# Substitutions in a nanobody designed against a Clostridium DUF3870 protein

The target was a DUF3870 domain-containing protein from an unclassified Clostridium, possibly a single domain of it. The binder was a 119-residue nanobody.

Target sequence: MQYGKGTILVVGQAKPSREDAIYSLHGEFYISLVLEKESGKILNVECNTILHVTSDFVAEMFIGKSLRTDLELLEGEIRSRYFAMTQKPLIACMKDAYNRYMMVLEKERRL

Starting nanobody: QVQLVESGGGLVQAGGSLRLSCGASGTSFWLLMLGWYRQASGKQRELVASIIGDEYTEYADSVKGRFTISRDNAKNTVYLQMNSLKPEDTAVYYCKAIDPGEKGSVDYWGQGTQVTVSS

In silico complex, binder last:
């Protein structure tokens, strides 16, 4: 694995629905994003879904997009293409990851 | 474009409370980092409180324990609950929103609302 010094990891978290098997195993739904820090470009993605095909599909939707500009596009893609009980948890996870990225950007801007 | 409108300012006696509101329009509210700043006469504008998401808050030392920032994404509104007010809290209070953009973050400011705390 060869991530340069200009990359960061952000992890978003949300609770899945109580009926989802992820809730029984983990209690929380996670998305890890490797980003180019300045552009917000997503280089890699992994979710703690039970089946690898699910996480791989999410990665395919996200890789190449930017947390700076593409969140509404990604939300639309999730709502139109990701049909699981974790749909709303995935959206919440993405927004939580975005919030953590915002903290990084704001800390570096300082007043 | 993001437009911010503050309300809830006014005259209050020391020890009293006020709640400021700031309504936002023009973009998806949940994307914004939100904050309250204040500027007393003859002084520089200073951070009072900020919030990212629902829970990631920051406060100036001078207001910790007395002021609470919160947001209501359904109403596109950020609030500042100000308790135990002191005369030194007298200032114009400004709402700020930060929207990250492709080439860098963009700041938006409201027009301000006056808070005056009498002794």
């Amino acid at each position: 694995m060869q991530y340069g010094k200009g990359t960061i990891l952000v992890v978003g978290q949300a609770k899945p629905s109580r009926e989802d098997a992820i809730y029984s195993l983990h209690g929380e739904f996670y998305i890890s994003l490797v980003l180019e820090k300045e552009s917000g470009k997503i280089l890699n993605v992994e979710c703690n879904t039970i089946l690898h095909v699910t996480s791989d599909f999410v990665a395919e939707m996200f890789i190449g997009k930017s947390l700076r500009t593409d969140l509404e596009l990604l939300e639309g893609e999730i709502r139109s293409r990701y049909f699981a009980m974790t749909q709303k948890p995935l959206i919440a996870c993405m927004k939580d990851a975005y919030n953590r990225y915002m903290m990084v950007l704001e800390k570096e801007r300082r007043l | 474009q993001v437009q911010l409108v503050e309300s809830g300012g006014g005259l209050v006696q020391a020890g009293g409370s006020l709640r400021l509101s700031c309504g936002a329009s023009g973009t998806s509210f949940w994307l914004l980092m939100l904050g309250w700043y204040r500027q007393a006469s003859g002084k520089q504008r200073e951070l009072v409180a900020s919030i990212i998401g629902d829970e990631y808050t920051e406060y100036a030392d001078s207001v910790k324990g007395r002021f609470t920032i919160s947001r209501d994404n359904a109403k596109n509104t950020v609030y500042l609950q100000m308790n135990s007010l002191k005369p030194e809290d007298t200032a114009v209070y400004y709402c700020k929103a930060i929207d990250p953009g492709e080439k860098g973050s963009v700041d938006y400011w409201g027009q301000g609302t006056q808070v005056t705390v009498s002794s």

The site was mostly helical. On the target, Leu71, Tyr98, Met102 and Met103 offered nonpolar surface, bordered by charged residues including Arg68, Glu72, Glu106 and Arg109. Numbering is sequential along each chain and follows no antibody scheme.

All structures and binding outcomes here were predicted, not measured. Each round altered the best design so far, called the working design.

## 1. G101D

The backbone of binder Gly101, in CDR3, hydrogen-bonded to target Arg68. Introducing G101D was a large setback for predicted binding. The variant had no reliable pose. Although aspartate complements arginine in charge, the loop may have needed glycine's flexibility or small size.

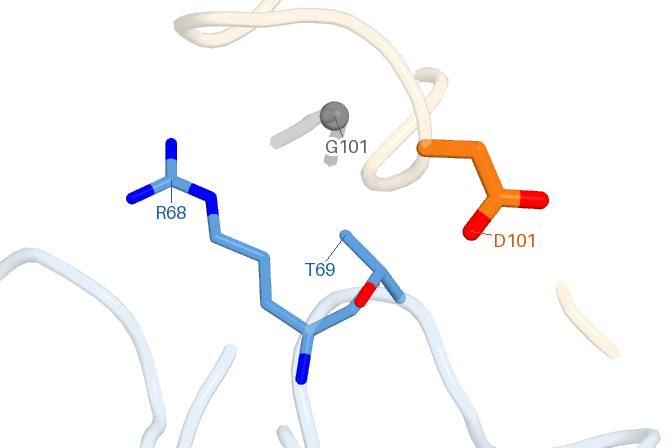
G101D near target Arg68 and Thr69, with the old side chain gray, the new one orange and target residues blue. In every panel, a dashed line is a polar contact in that particular model; the text follows the consensus of the predictions, so the two can differ.

## 2. G101K and S105Y

In CDR3, Gly101 bonded to target Arg68 and Ser105 lay against target Arg109. Predicted binding strength with G101K and S105Y was lower than for the working design.

Tyr105 covered target Leu105 and Arg109, while Lys101 met target Thr69 but lacked the Arg68 bond. Binder Met33 and Glu102 also lost contacts. Replacing glycine may again have been costly, though neither substitution was isolated.

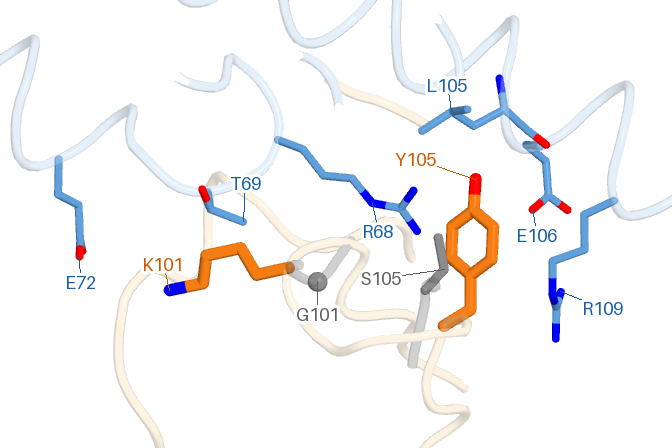
S105Y and G101K near target Arg68, Thr69, Leu105 and Arg109.

## 3. S28R, P100M and D107E

Ser28 in CDR1 hydrogen-bonded to target Glu72. In CDR3, Pro100 rested on target Tyr98 and Met102, and Asp107 formed a salt bridge with target Arg109. With S28R, P100M and D107E, predicted binding stayed put.

Arg28 formed a salt bridge with target Glu72, Met100 additionally reached target Leu105, and Glu107 kept the existing bridge. The added contacts brought no net benefit.

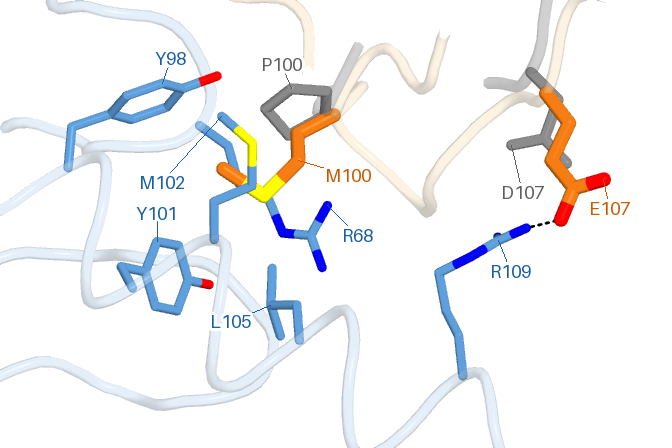
P100M and D107E near target Tyr98, Met102, Leu105 and Arg109.

## 4. G104D

Gly104 in CDR3 only grazed target Arg68. The computed binding call for G104D was no change.

Asp104 made no persistent target contact. Binder Ser105 exchanged packing for hydrogen bonds to target Arg68 and Arg109, binder Trp30 gained a contact, and binder Pro100 and Glu102 lost some. These shifts may have cancelled out.

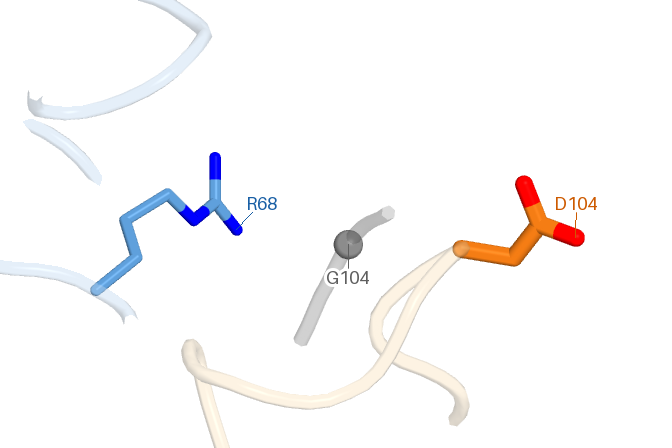
G104D near target Arg68.

## 5. S105D

Binder Ser105 sat against target Arg109. When S105D was introduced, the predicted verdict was impairment. No dependable pose emerged. A short carboxylate may have suited the nonpolar surroundings of target Leu105 poorly, despite the nearby arginine.

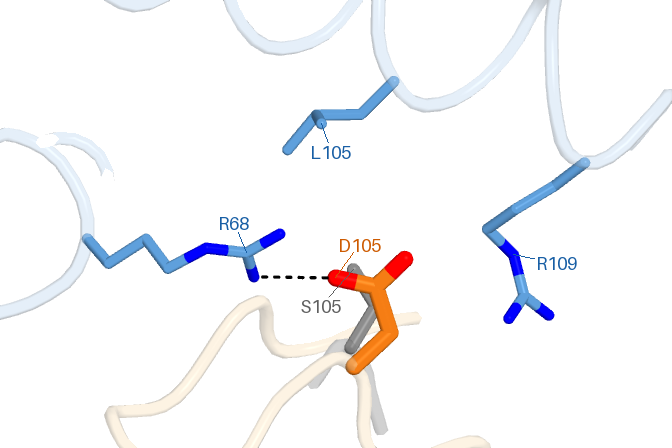
S105D near target Arg68, Leu105 and Arg109.

## 6. I98E and P100Y

In CDR3, Ile98 brushed target Met102, Glu106 and Arg109, while Pro100 contacted target Tyr98 and Met102. Together, I98E and P100Y were a major setback for predicted binding.

The binder could not be placed with confidence. Repulsion from target Glu106 or crowding by the new ring were both possible causes.

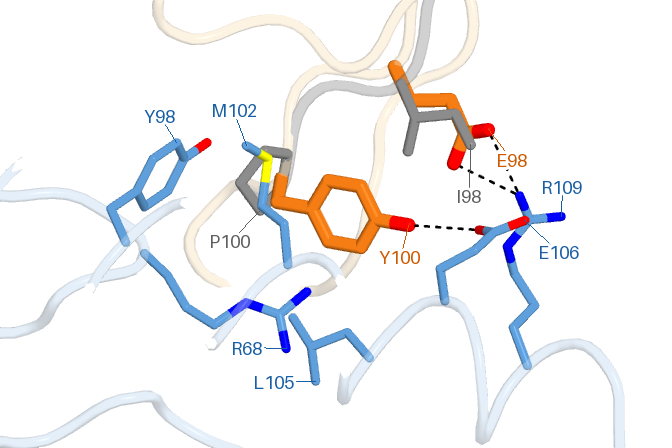
P100Y and I98E near target Tyr98, Met102, Glu106 and Arg109.

## 7. G53T

Gly53 in CDR2 made only marginal contact with target Asn99. Modelled binding strength for G53T fell far below that of the working design. The pose was uncertain. A branched side chain may have crowded the target helix or strained the loop.

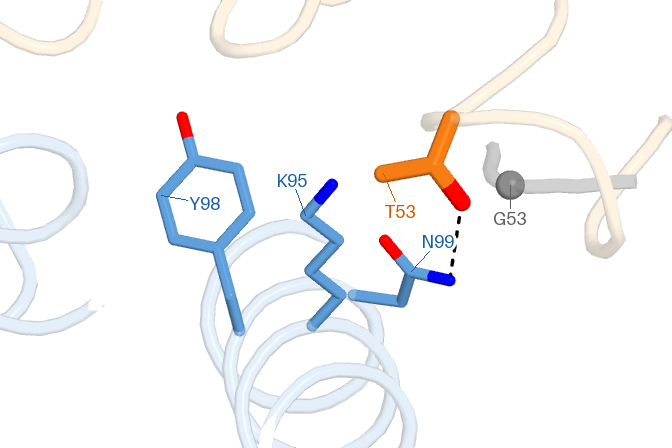
G53T near target Lys95, Tyr98 and Asn99.

## 8. I98F

Binder Ile98 lay at the fringe of target Met102, Glu106 and Arg109. With I98F, predicted binding went up, and the variant became the working design.

Phe98 packed against target Arg109, while binder Glu102 and Ser105 lost their packing on target Thr69 and Arg109, respectively. Aromatic rings pair well with arginine, and this one probably covered surface that isoleucine had hardly reached.

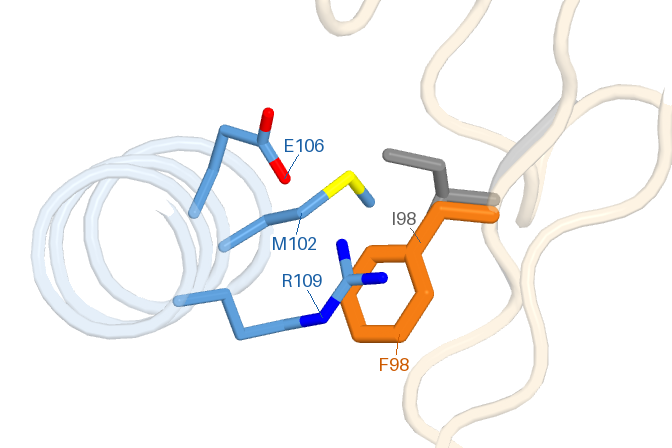
I98F near target Met102, Glu106 and Arg109.

## 9. S28Y, Y56L and P100A

Binder Ser28 bonded to target Glu72. Tyr56 in CDR2 hydrogen-bonded to target Asp96 and Arg100 and lay on Asn99 and Met103. Binder Pro100, besides its packing, now made a backbone bond to target Arg68. The predicted binding call for S28Y, Y56L and P100A was a loss.

Tyr28 kept its bond, but Leu56 touched only target Arg100, and Ala100 retained only the backbone bond. Binder Ile52 also left target Met102. These losses apparently outweighed broader packing by binder Phe98.

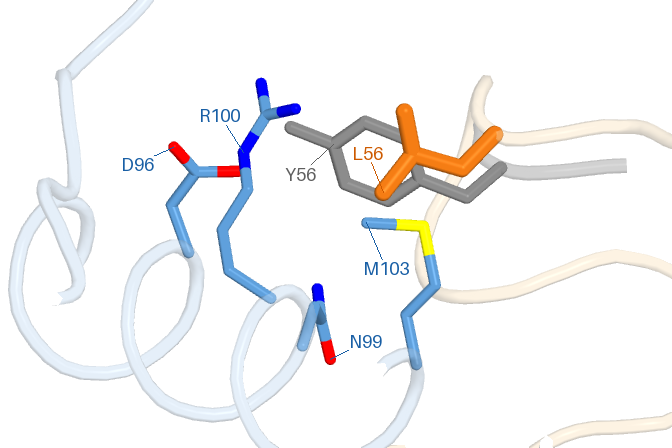
Y56L near target Asp96, Asn99, Arg100 and Met103.

## 10. S28D, Y56H and F98I

Binder Ser28 engaged target Glu72, Tyr56 spanned target Asp96, Asn99, Arg100 and Met103, and Phe98 covered target Arg109. For S28D, Y56H and F98I, the computed verdict was severe impairment.

No reliable pose was found. The combination undid the earlier gain, shrank the ring at position 56 and put an acid near target Glu72, any of which could have contributed.

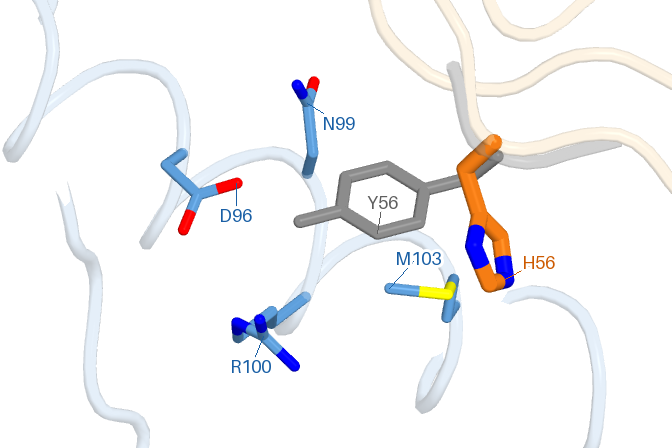
Y56H, with the variant laid onto the earlier design's pose, near target Asp96, Asn99, Arg100 and Met103.

## 11. P100M

Binder Pro100 contacted target Tyr98 and Met102 and bonded to Arg68. Introduced alone, P100M was neutral for predicted binding.

Met100 extended to target Tyr101 and Leu105, and binder Phe98 packed more widely, but the backbone bond disappeared. That loss, or methionine's flexibility, may have offset the added packing.

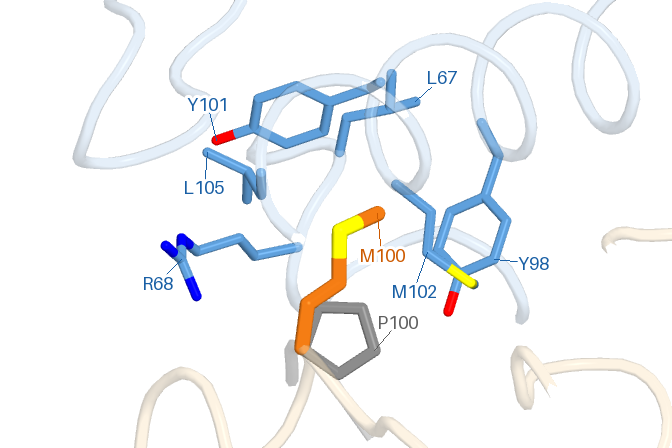
P100M near target Arg68, Tyr98, Tyr101, Met102 and Leu105.

## 12. G101W

Binder Gly101 now only skimmed target Arg68 and Thr69. Predicted binding strength for G101W was far lower than for the working design. The pose was unresolved. Acidic, basic and aromatic replacements had all accompanied losses, suggesting a need for glycine itself.

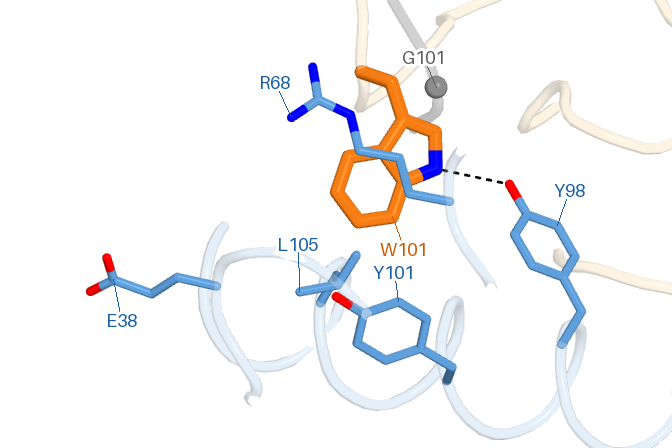
G101W near target Arg68, Tyr98, Tyr101 and Leu105.

## 13. L31F and I52P

Leu31 in CDR1 packed against target Leu71 and Tyr98, and its backbone bonded to the latter. Ile52 in CDR2 covered target Asn99, Met102 and Met103. With L31F and I52P, predicted binding dropped sharply.

No trustworthy pose remained. Phenylalanine may have been too bulky, or proline may have distorted the start of CDR2.

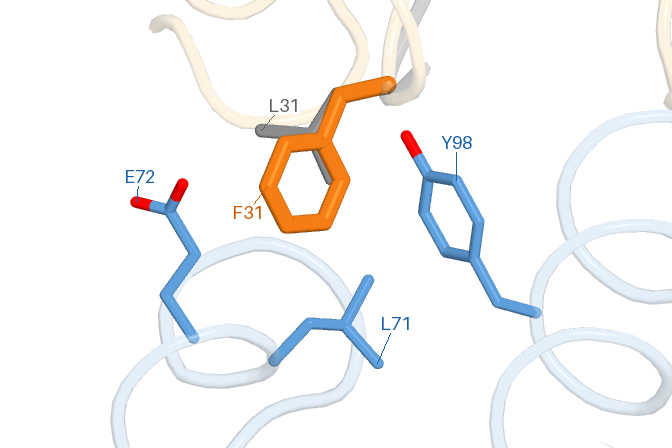
L31F, with the variant laid onto the earlier design's pose, near target Leu71, Glu72 and Tyr98.

## 14. F98Y and D107E

Binder Phe98 and Asp107 both engaged target Arg109, through packing and a salt bridge, respectively. The modelled binding call for F98Y with D107E was a loss. Both interactions persisted, so the contacts did not explain the result.

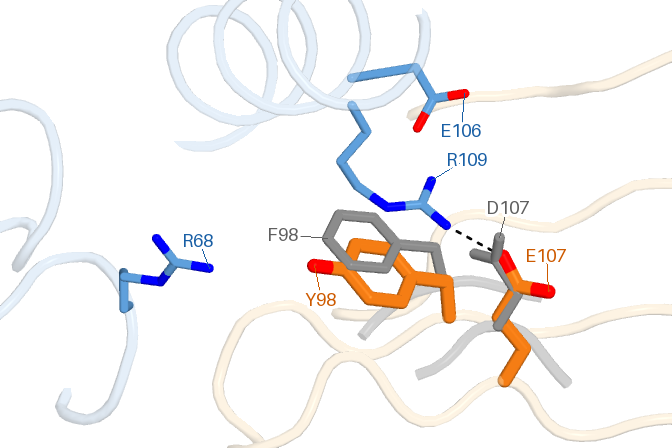
F98Y and D107E near target Arg68, Glu106 and Arg109.

## 15. F98Q and S105E

Binder Phe98 lay on target Arg109, while Ser105 only brushed target Arg68 and Arg109. With F98Q and S105E, the predicted verdict was marked impairment.

The variant lacked a convincing pose. Removing the ring while adding an acid at position 105 may have left this surface without a nonpolar partner.

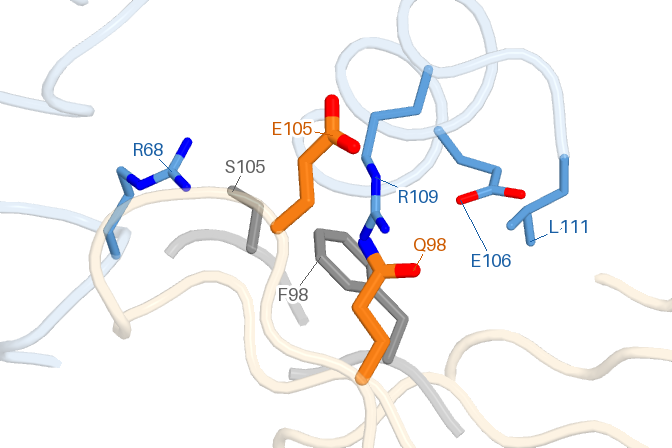
S105E and F98Q near target Arg68, Glu106 and Arg109.

## 16. L31D

Binder Leu31 sat against target Leu71 and Tyr98. Introducing L31D was a large setback for predicted binding. No pose could be assigned confidently. Aspartate probably gave up hydrophobic packing and put a charge where it was costly to bury.

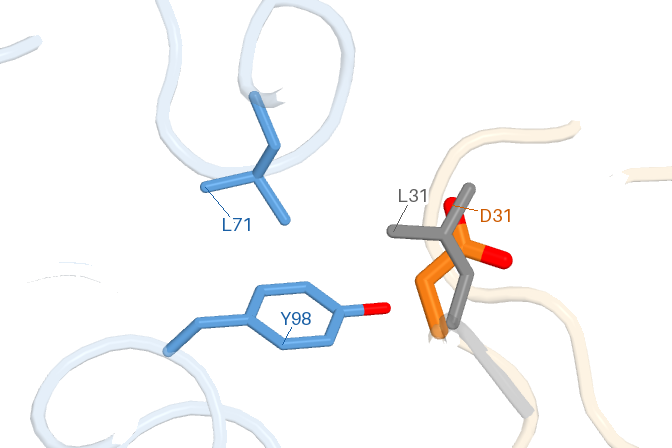
L31D near target Leu71 and Tyr98.

## 17. P100L and S105F

Binder Pro100 contacted target Arg68, Tyr98 and Met102, while Ser105 hardly reached Arg68 and Arg109. Predicted binding strength with P100L and S105F was higher than for the working design, and both were carried forward.

Leu100 packed against target Arg68, Tyr101, Met102 and Leu105, and Phe105 against target Leu105 and Arg109. Binder Gly101 regained its Arg68 bond, and binder Phe98 and Glu102 added contacts. The pair plausibly covered the nonpolar surface around target Leu105 together, though neither was tested alone.

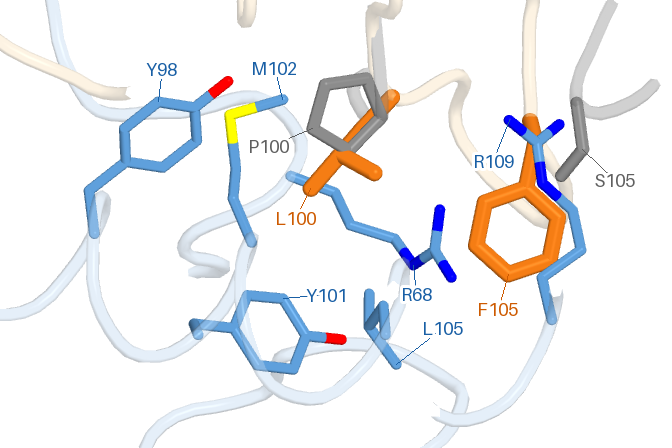
P100L and S105F near target Arg68, Tyr101, Met102, Leu105 and Arg109.

## 18. F98A, D99K and K103R

In CDR3, Phe98 now covered target Met102, Glu106 and Arg109. Binder Asp99 grazed target Tyr98 and Met102, and binder Lys103 grazed target Arg68. With F98A, D99K and K103R, predicted binding went up, and all were retained.

The new residues made only faint contacts, which did not explain the gain. Binder Trp30 picked up target Tyr98, while binder Glu102 left target Thr69. Phe105 may have made a ring at position 98 redundant, but no substitution could be credited individually.

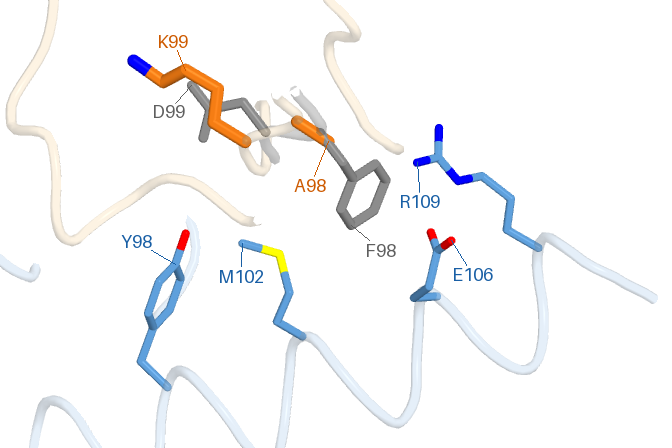
F98A and D99K near target Tyr98, Met102, Glu106 and Arg109.

## 19. M33I

Met33 in CDR1 rested against target Glu106. The predicted binding call for M33I was no change, so methionine stayed. Ile33 kept that contact and added target Met102, suggesting that either nonpolar side chain fitted.

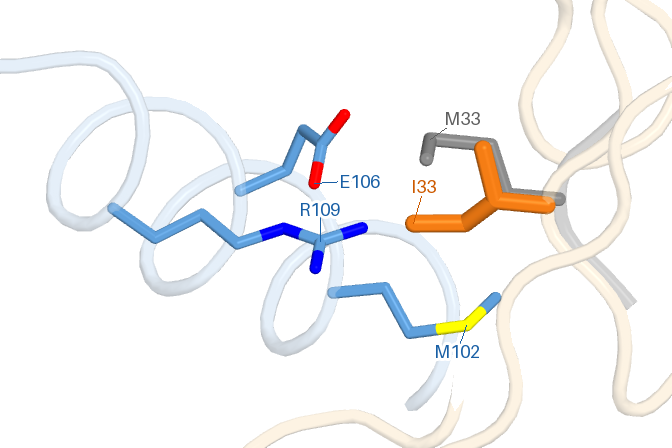
M33I near target Met102, Glu106 and Arg109.

## The final design and the target's preferences

The best design came from round 18 and differed from the start by I98A, D99K, P100L, K103R and S105F. It had a confidently modelled interface and was predicted to bind far better than the starting nanobody.

Final nanobody: QVQLVESGGGLVQAGGSLRLSCGASGTSFWLLMLGWYRQASGKQRELVASIIGDEYTEYADSVKGRFTISRDNAKNTVYLQMNSLKPEDTAVYYCKAAKLGERGFVDYWGQGTQVTVSS

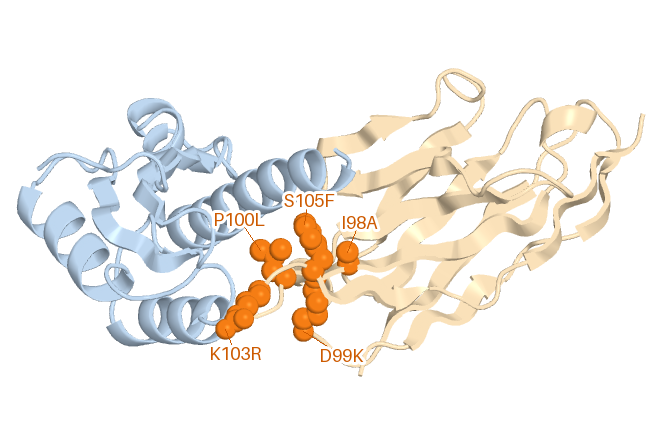
The whole final complex, with the target pale blue, the binder pale orange and side chains that differ from the start as orange spheres.

The predictions favored nonpolar coverage of the target's helical face. Binder Trp30 and Leu31 covered target Leu71 and Tyr98, while binder Ile52 and Tyr56 shared target Met103. In CDR3, aliphatic Leu100 and aromatic Phe105 converged on target Met102 and Leu105, with the ring also reaching Glu106 and Arg109. Phenylalanine at binder position 98 helped while position 105 was serine, but appeared dispensable later.

Polar contacts completed the modelled interface. Binder Ser28 bonded to target Glu72, and the backbones of binder Gly101 and Gly104 to target Arg68. Binder Asp107 and Glu58 formed salt bridges with target Arg109 and Arg110, respectively.

The predictions favored keeping glycine at binder positions 53 and 101 and avoiding acids at 31 and 105. A nearby target arginine was not enough to justify adding an acid, and extra contacts alone did not guarantee better predicted binding.